The target is large ribosomal subunit protein uL22.

Target sequence: MEAKAIAKYVRMSPMKVKIVLDLIRGKNVNEAFAILQYTPKDAAVVINKVLKSAVANAENNFNLDGNRLYVSEAYAGQGPTLKRFQPHAQGRAFSIKKRSSHITVIVKERD

Starting minibinder sequence: PPPGFPVDLSDPQAVFKYIFEGMPLDPDDPDVIELIRNAVYNYLLDYIDPDDFDEAKAEEIVQRILEWLRENQ

Predicted starting complex, target first:
Amino acid sequence: MEAKAIAKYVRMSPMKVKIVLDLIRGKNVNEAFAILQYTPKDAAVVINKVLKSAVANAENNFNLDGNRLYVSEAYAGQGPTLKRFQPHAQGRAFSIKKRSSHITVIVKERD
Amino acid sequence: PPPGFPVDLSDPQAVFKYIFEGMPLDPDDPDVIELIRNAVYNYLLDYIDPDDFDEAKAEEIVQRILEWLRENQ
Repeated sequence: MEAKAIAKYVRMSPMKVKIVLDLIRGKNVNEAFAILQYTPKDAAVVINKVLKSAVANAENNFNLDGNRLYVSEAYAGQGPTLKRFQPHAQGRAFSIKKRSSHITVIVKERD
Repeated sequence: PPPGFPVDLSDPQAVFKYIFEGMPLDPDDPDVIELIRNAVYNYLLDYIDPDDFDEAKAEEIVQRILEWLRENQ
């Protein structure tokens, strides 16, 4: 039995999110929370919220044991990229891209 | 709300659940408020030409989502 949480349209590049997701993939959820707590990156805050939600879904909707849960899948999909023009003093316009991510975390009980 | 959106923009529950699947969030946490605002803006800008984007209307949607979350805690 598995439980999932998804946060879409998060204002972070998928590369920055994937680095943190790689740290927690395959870990027991208690270990994953500890890793996130001591990871000094903005992505860790959001991923912690997503992981907390997946664990809560597992416990509340499927009566799974939180002490037996592990991160079975953790991935970031590419969301839309915002484009803007910023004026430049020498008359050239620059576009600034703001990347976004769809973050998915799935937890399961260990066999 | 413009036609072509996957959910009714006047329904804050529908918008929130479309963006945050399976995510109970605390609407009084400043980090959550900012997460929701940025996600709603990005969602709307995926469908609305930036030249036509109305930030005041986008903020109304954000505030309706936060109000709905507060009433449904």

Every structure here is predicted, and every binding outcome is inferred from those predictions rather than measured.

## Round 1: N38D and D46E

Both edits fall in the binder's second helix, where N38 hydrogen-bonds to target R11 and D46 lies against target Y9 and P80. Scoring the pair predicts better binding, and the variant becomes the template, the design on which further edits are made. D38 forms salt bridges with target R11 and R84, while the longer E46 adds a hydrogen bond to Y9. Either could explain the gain.

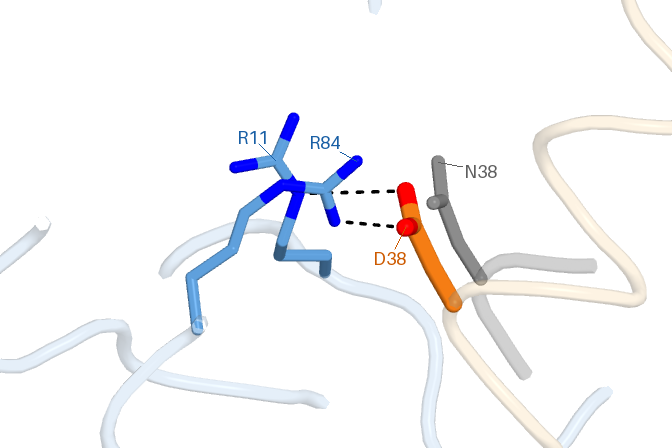
N38D beside target R11 and R84, with the old side chain gray, the new one orange and target residues blue. In every panel, a dashed line is a polar contact in that particular model; the discussion ignores those that don't recur across predictions.

## Round 2: E46I

Isoleucine replaces binder E46, which hydrogen-bonds to target Y9 and touches P80. Predicted binding, given E46I, drops sharply, and the template stands. I46 touches both residues but makes no hydrogen bond, and binder N42 and L45 lose their packing against target Y9 and L82, respectively. The polar tip probably matters, and a β-branched residue may also sit poorly in the helix.

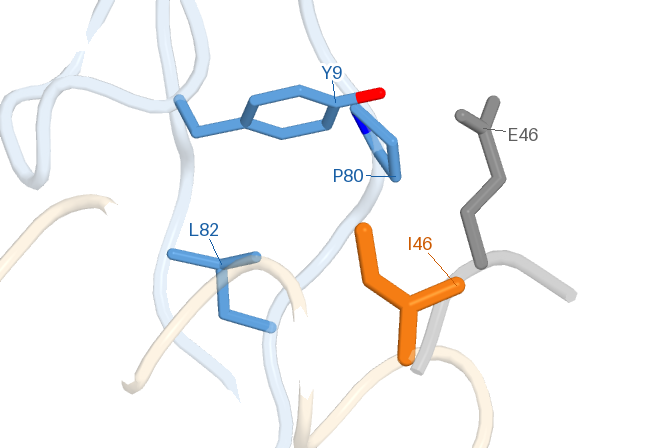
E46I with target Y9, P80 and L82.

## Round 3: N42I

Binder N42, in the second helix, hydrogen-bonds to the backbone of target Y9 and rests against Y9 and L82. The N42I variant is expected to bind more strongly than the template, and replaces it. I42 nestles among target Y9, R11, P80, L82 and S100, although binder E46 stops packing against Y9. Broader nonpolar burial apparently outweighs the lost hydrogen bond.

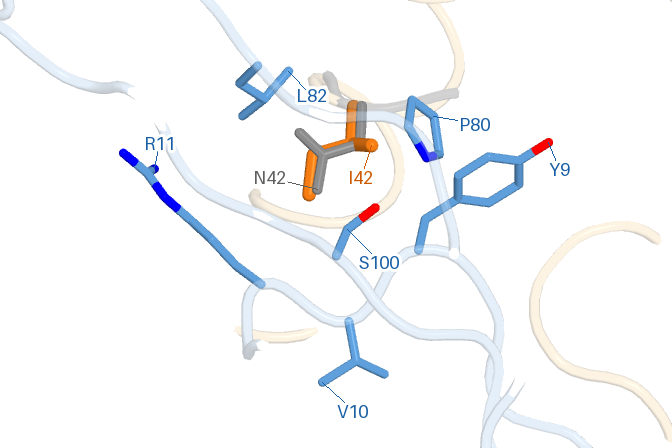
N42I among target Y9, R11, P80, L82 and S100.

## Round 4: M23F

From the loop after the binder's first helix, M23 reaches between target strand residues I6 and A7 and helix residues K49, V50 and S53. In the M23F variant, modelled recognition of the target is far poorer than in the template, which is retained. F23 lies instead against target A56, N57, N60 and N61, and its loop neighbours lose bonds to target K8 and N57. The rigid ring probably cannot fit where flexible methionine does.

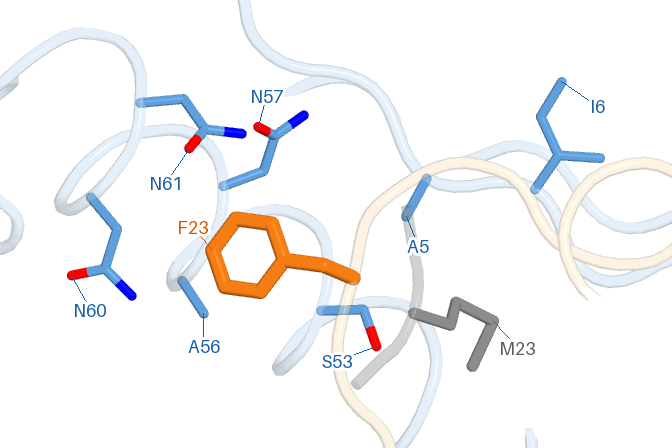
M23F with target I6, S53, A56, N57, N60 and N61.

## Round 5: E46L

Leucine replaces binder E46, the partner of target Y9 and P80. Relative to the template, E46L is predicted to disfavor complex formation, and is dropped. L46 touches both residues, but the hydrogen bond to Y9 is gone, and binder I42 loses target S100. Since leucine suits helices well, the missing bond is the likeliest cost shared with E46I.

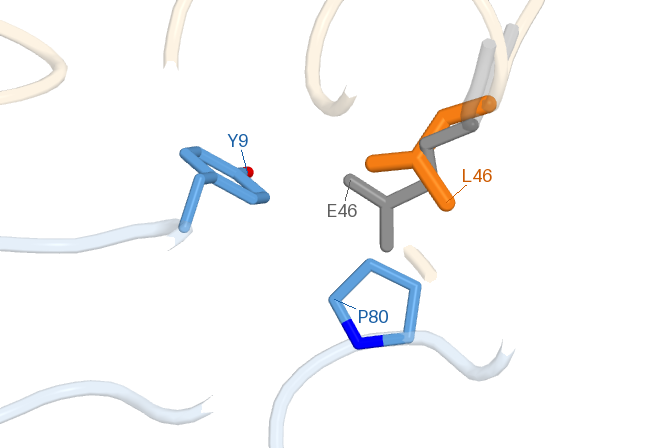
E46L beside target Y9 and P80.

## Round 6: G22S

Binder G22, in the loop, hydrogen-bonds through its backbone to target N57. Scoring G22S predicts much poorer binding, so glycine stays. The variant cannot be placed reliably on the target, leaving no contacts to interpret. The loop may need the close approach or unusual backbone angles that glycine allows.

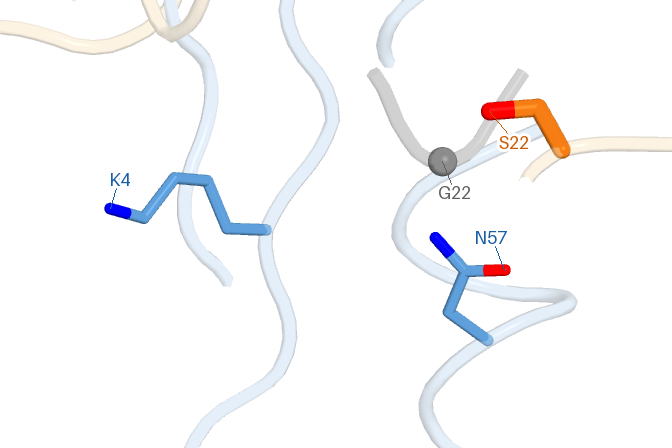
G22S laid onto the template's pose, near target K4 and N57.

## Round 7: Y43F

This edit removes the hydroxyl from binder Y43, which leans on target Y9 from the second helix. Computed binding, given Y43F, rises, and the edit joins the template. F43 also leans on Y9, so the contacts do not explain the gain. Possibly the hydroxyl was shedding water without finding a partner in return.

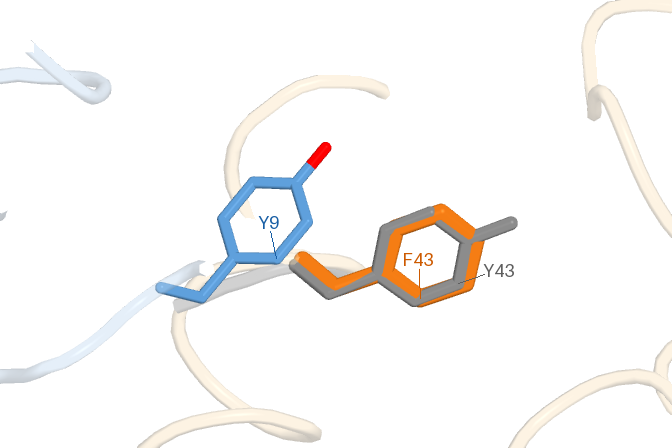
Y43F beside target Y9.

## Round 8: A39L

One helical turn away, the methyl group of binder A39 also meets target Y9. The A39L variant is expected to bind far more weakly than the template, and is set aside. No dependable binding arrangement emerges. Leucine's bulk plausibly keeps the helix from settling against the target strand.

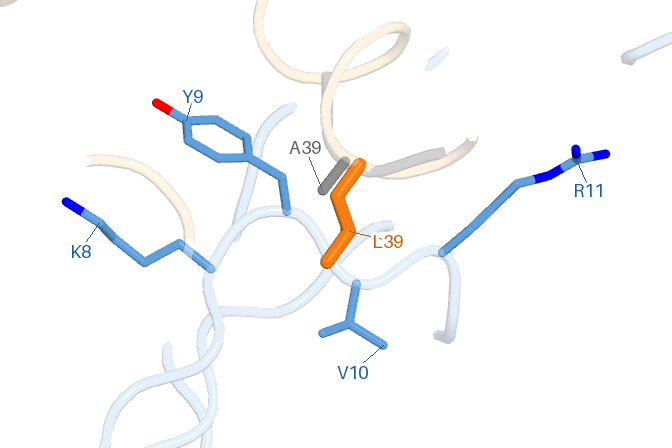
A39L laid onto the template's pose, with target K8, Y9, V10 and R11.

## Round 9: R37Y

Binder R37, in the second helix, sits near another positive charge, target R92. In the R37Y variant, predicted recognition is about equal to that of the template, which stays. Y37 finds no lasting partner, and the salt bridge from binder D38 to R92 disappears, along with contacts to target F85 and P87. These losses may cancel any relief from repulsion.

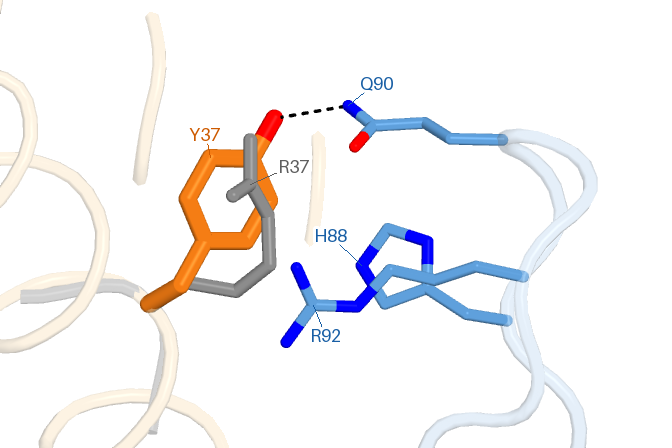
R37Y near target H88, Q90 and R92.

## Round 10: I42K

Lysine replaces binder I42 amid target Y9, R11, P80, L82 and S100. Relative to the template, I42K is predicted to strongly disfavor complex formation, and is not kept. K42 retains Y9 and S100 but leaves the others, reaching target I96 and hydrogen-bonding to the backbone of K97. Its charge probably suits neither the nonpolar patch nor nearby R11.

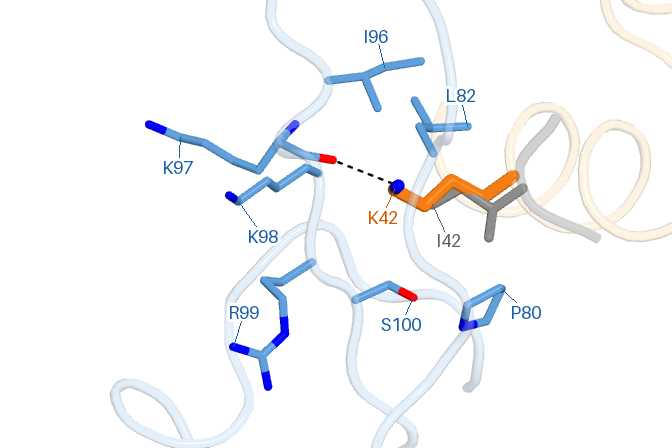
I42K with target P80, L82, I96, K97 and S100.

## Round 11: D31E

Binder D31, early in the second helix, only grazes target V45 and K49. Scoring D31E predicts essentially unchanged binding, and the template keeps aspartate. E31 makes the same glancing contact, suggesting that the acid's length matters little at this rim.

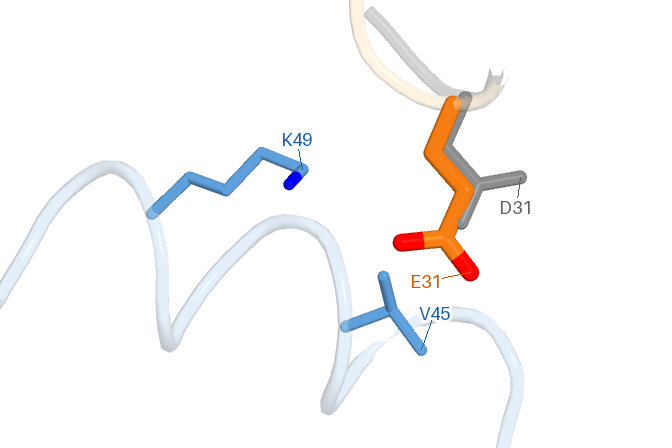
D31E near target V45 and K49.

## Round 12: E21Y and E55L

In the binder's loop, E21 pairs backbone to backbone with target I6 and forms a salt bridge with K8. In its third helix, E55 touches target P87 and hydrogen-bonds to the backbone of H88. Modelled binding, given E21Y and E55L, stays about level, and neither is adopted. Y21 keeps the backbone pairing and adds target K4, while L55 keeps P87. New packing may offset the lost polar bonds, though the edits' separate effects are unknown.

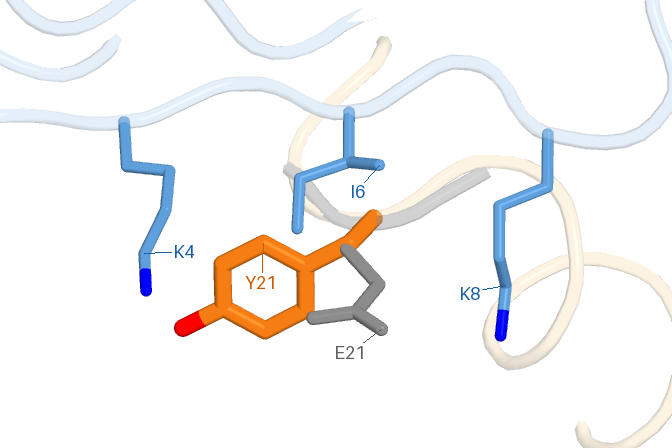
E21Y with target K4, I6 and K8.

## Round 13: F20W

This edit enlarges binder F20, a loop residue resting on target A7. The F20W variant is expected to bind much more weakly than the template, and is discarded. W20 adds packing and a hydrogen bond to the backbone of target K8, but binder I19 loses its packing there, E21 its salt bridge, and M23 its contact with A7. The larger ring seems to crowd its neighbours out of position.

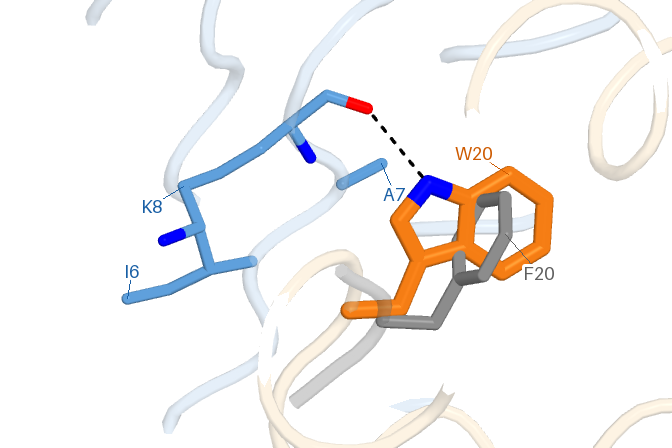
F20W beside target I6, A7 and K8.

## Round 14: M23P

Proline replaces binder M23, which spans target I6, A7, K49, V50 and S53. In the M23P variant, computed recognition is far poorer than in the template, so methionine remains. The variant's position on the target is uncertain. Proline lacks methionine's reach and constrains the backbone; together with M23F, this points to a need for a long, pliable side chain.

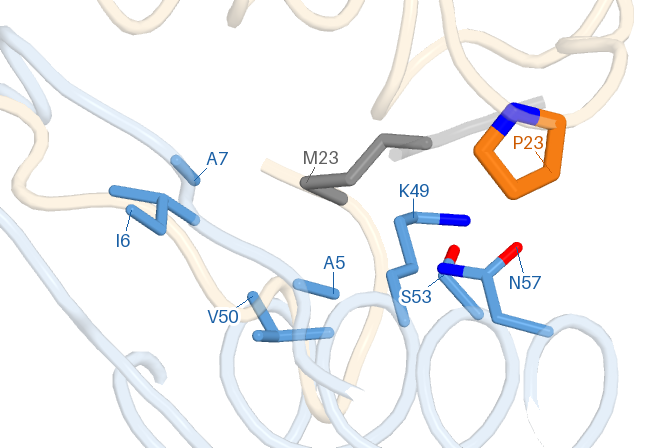
M23P laid onto the template's pose, among target I6, A7, K49, V50 and S53.

## Round 15: I42D

Aspartate replaces binder I42 in its niche of target Y9, R11, P80, L82 and S100. Relative to the template, I42D is predicted to disfavor the complex heavily, and is rejected. D42 forms salt bridges with target R11 and R84 but gives up P80 and S100, and binder L35 loses target V10 and V46. Even a complementary charge apparently cannot repay the lost packing and the cost of dehydrating a carboxylate.

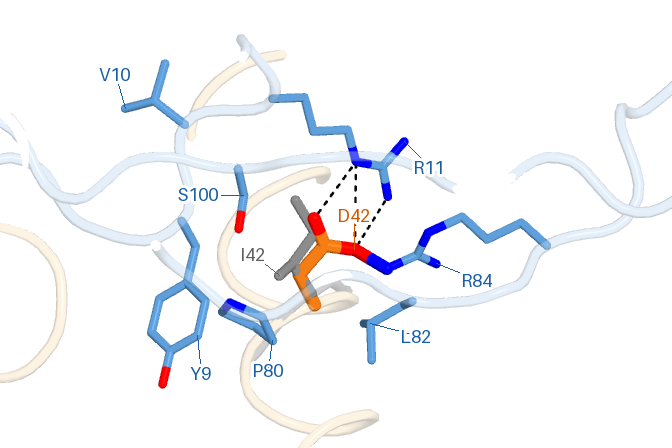
I42D with target Y9, R11, P80, L82, R84 and S100.

## Round 16: I42G

This edit strips binder I42 of the side chain that fills the same niche. Scoring I42G predicts poorer binding, and the template is unchanged. G42 only brushes target Y9, P80 and L82, and glycine may also loosen the helix. The setback is smaller than with lysine or aspartate, suggesting that a vacancy here costs less than a charge.

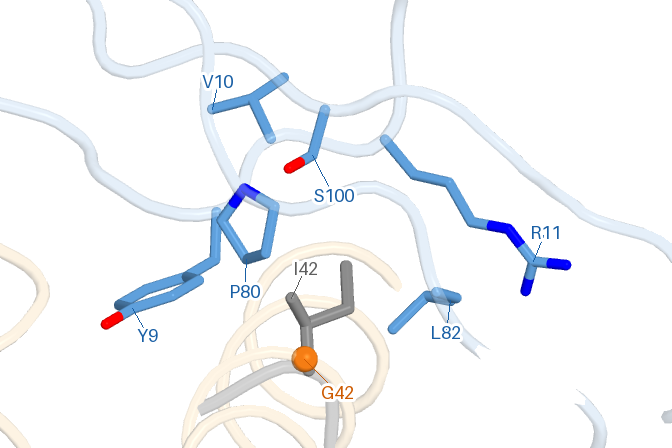
I42G among target Y9, R11, P80, L82 and S100.

## The resulting design

The best design is the template from round 7, carrying N38D, N42I, Y43F and D46E. Its predicted binding is far better than that of the start, and its interface is modelled with confidence.

Final sequence: PPPGFPVDLSDPQAVFKYIFEGMPLDPDDPDVIELIRDAVYIFLLEYIDPDDFDEAKAEEIVQRILEWLRENQ

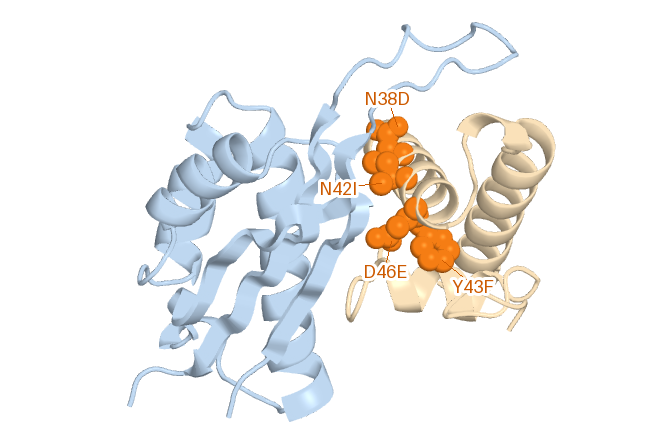
The final complex, with the target pale blue, the binder pale orange and side chains that differ from the start as orange spheres.

## What uL22 wants from a binder

The predictions favor a binder whose I19 and E21 pair their backbones with target K8 and I6. In that stretch they prefer phenylalanine at 20, glycine at 22 and flexible methionine at 23, tucked between the target's strand and helix.

Around target Y9, they favor a binder helix with small alanine at 39, hydrophobic isoleucine at 42, phenylalanine at 43 and hydrogen-bonding glutamate at 46. Aspartate at 38 complements target R11, although its benefit is seen only together with D46E. Binder positions 31 and 37, and 21 and 55 as a pair, tolerate the edits tried without gain.

The predictions argue against extra bulk at binder positions 20, 22 and 39, rigid rings at 23, either charge or a vacancy at 42, and aliphatic side chains at 46.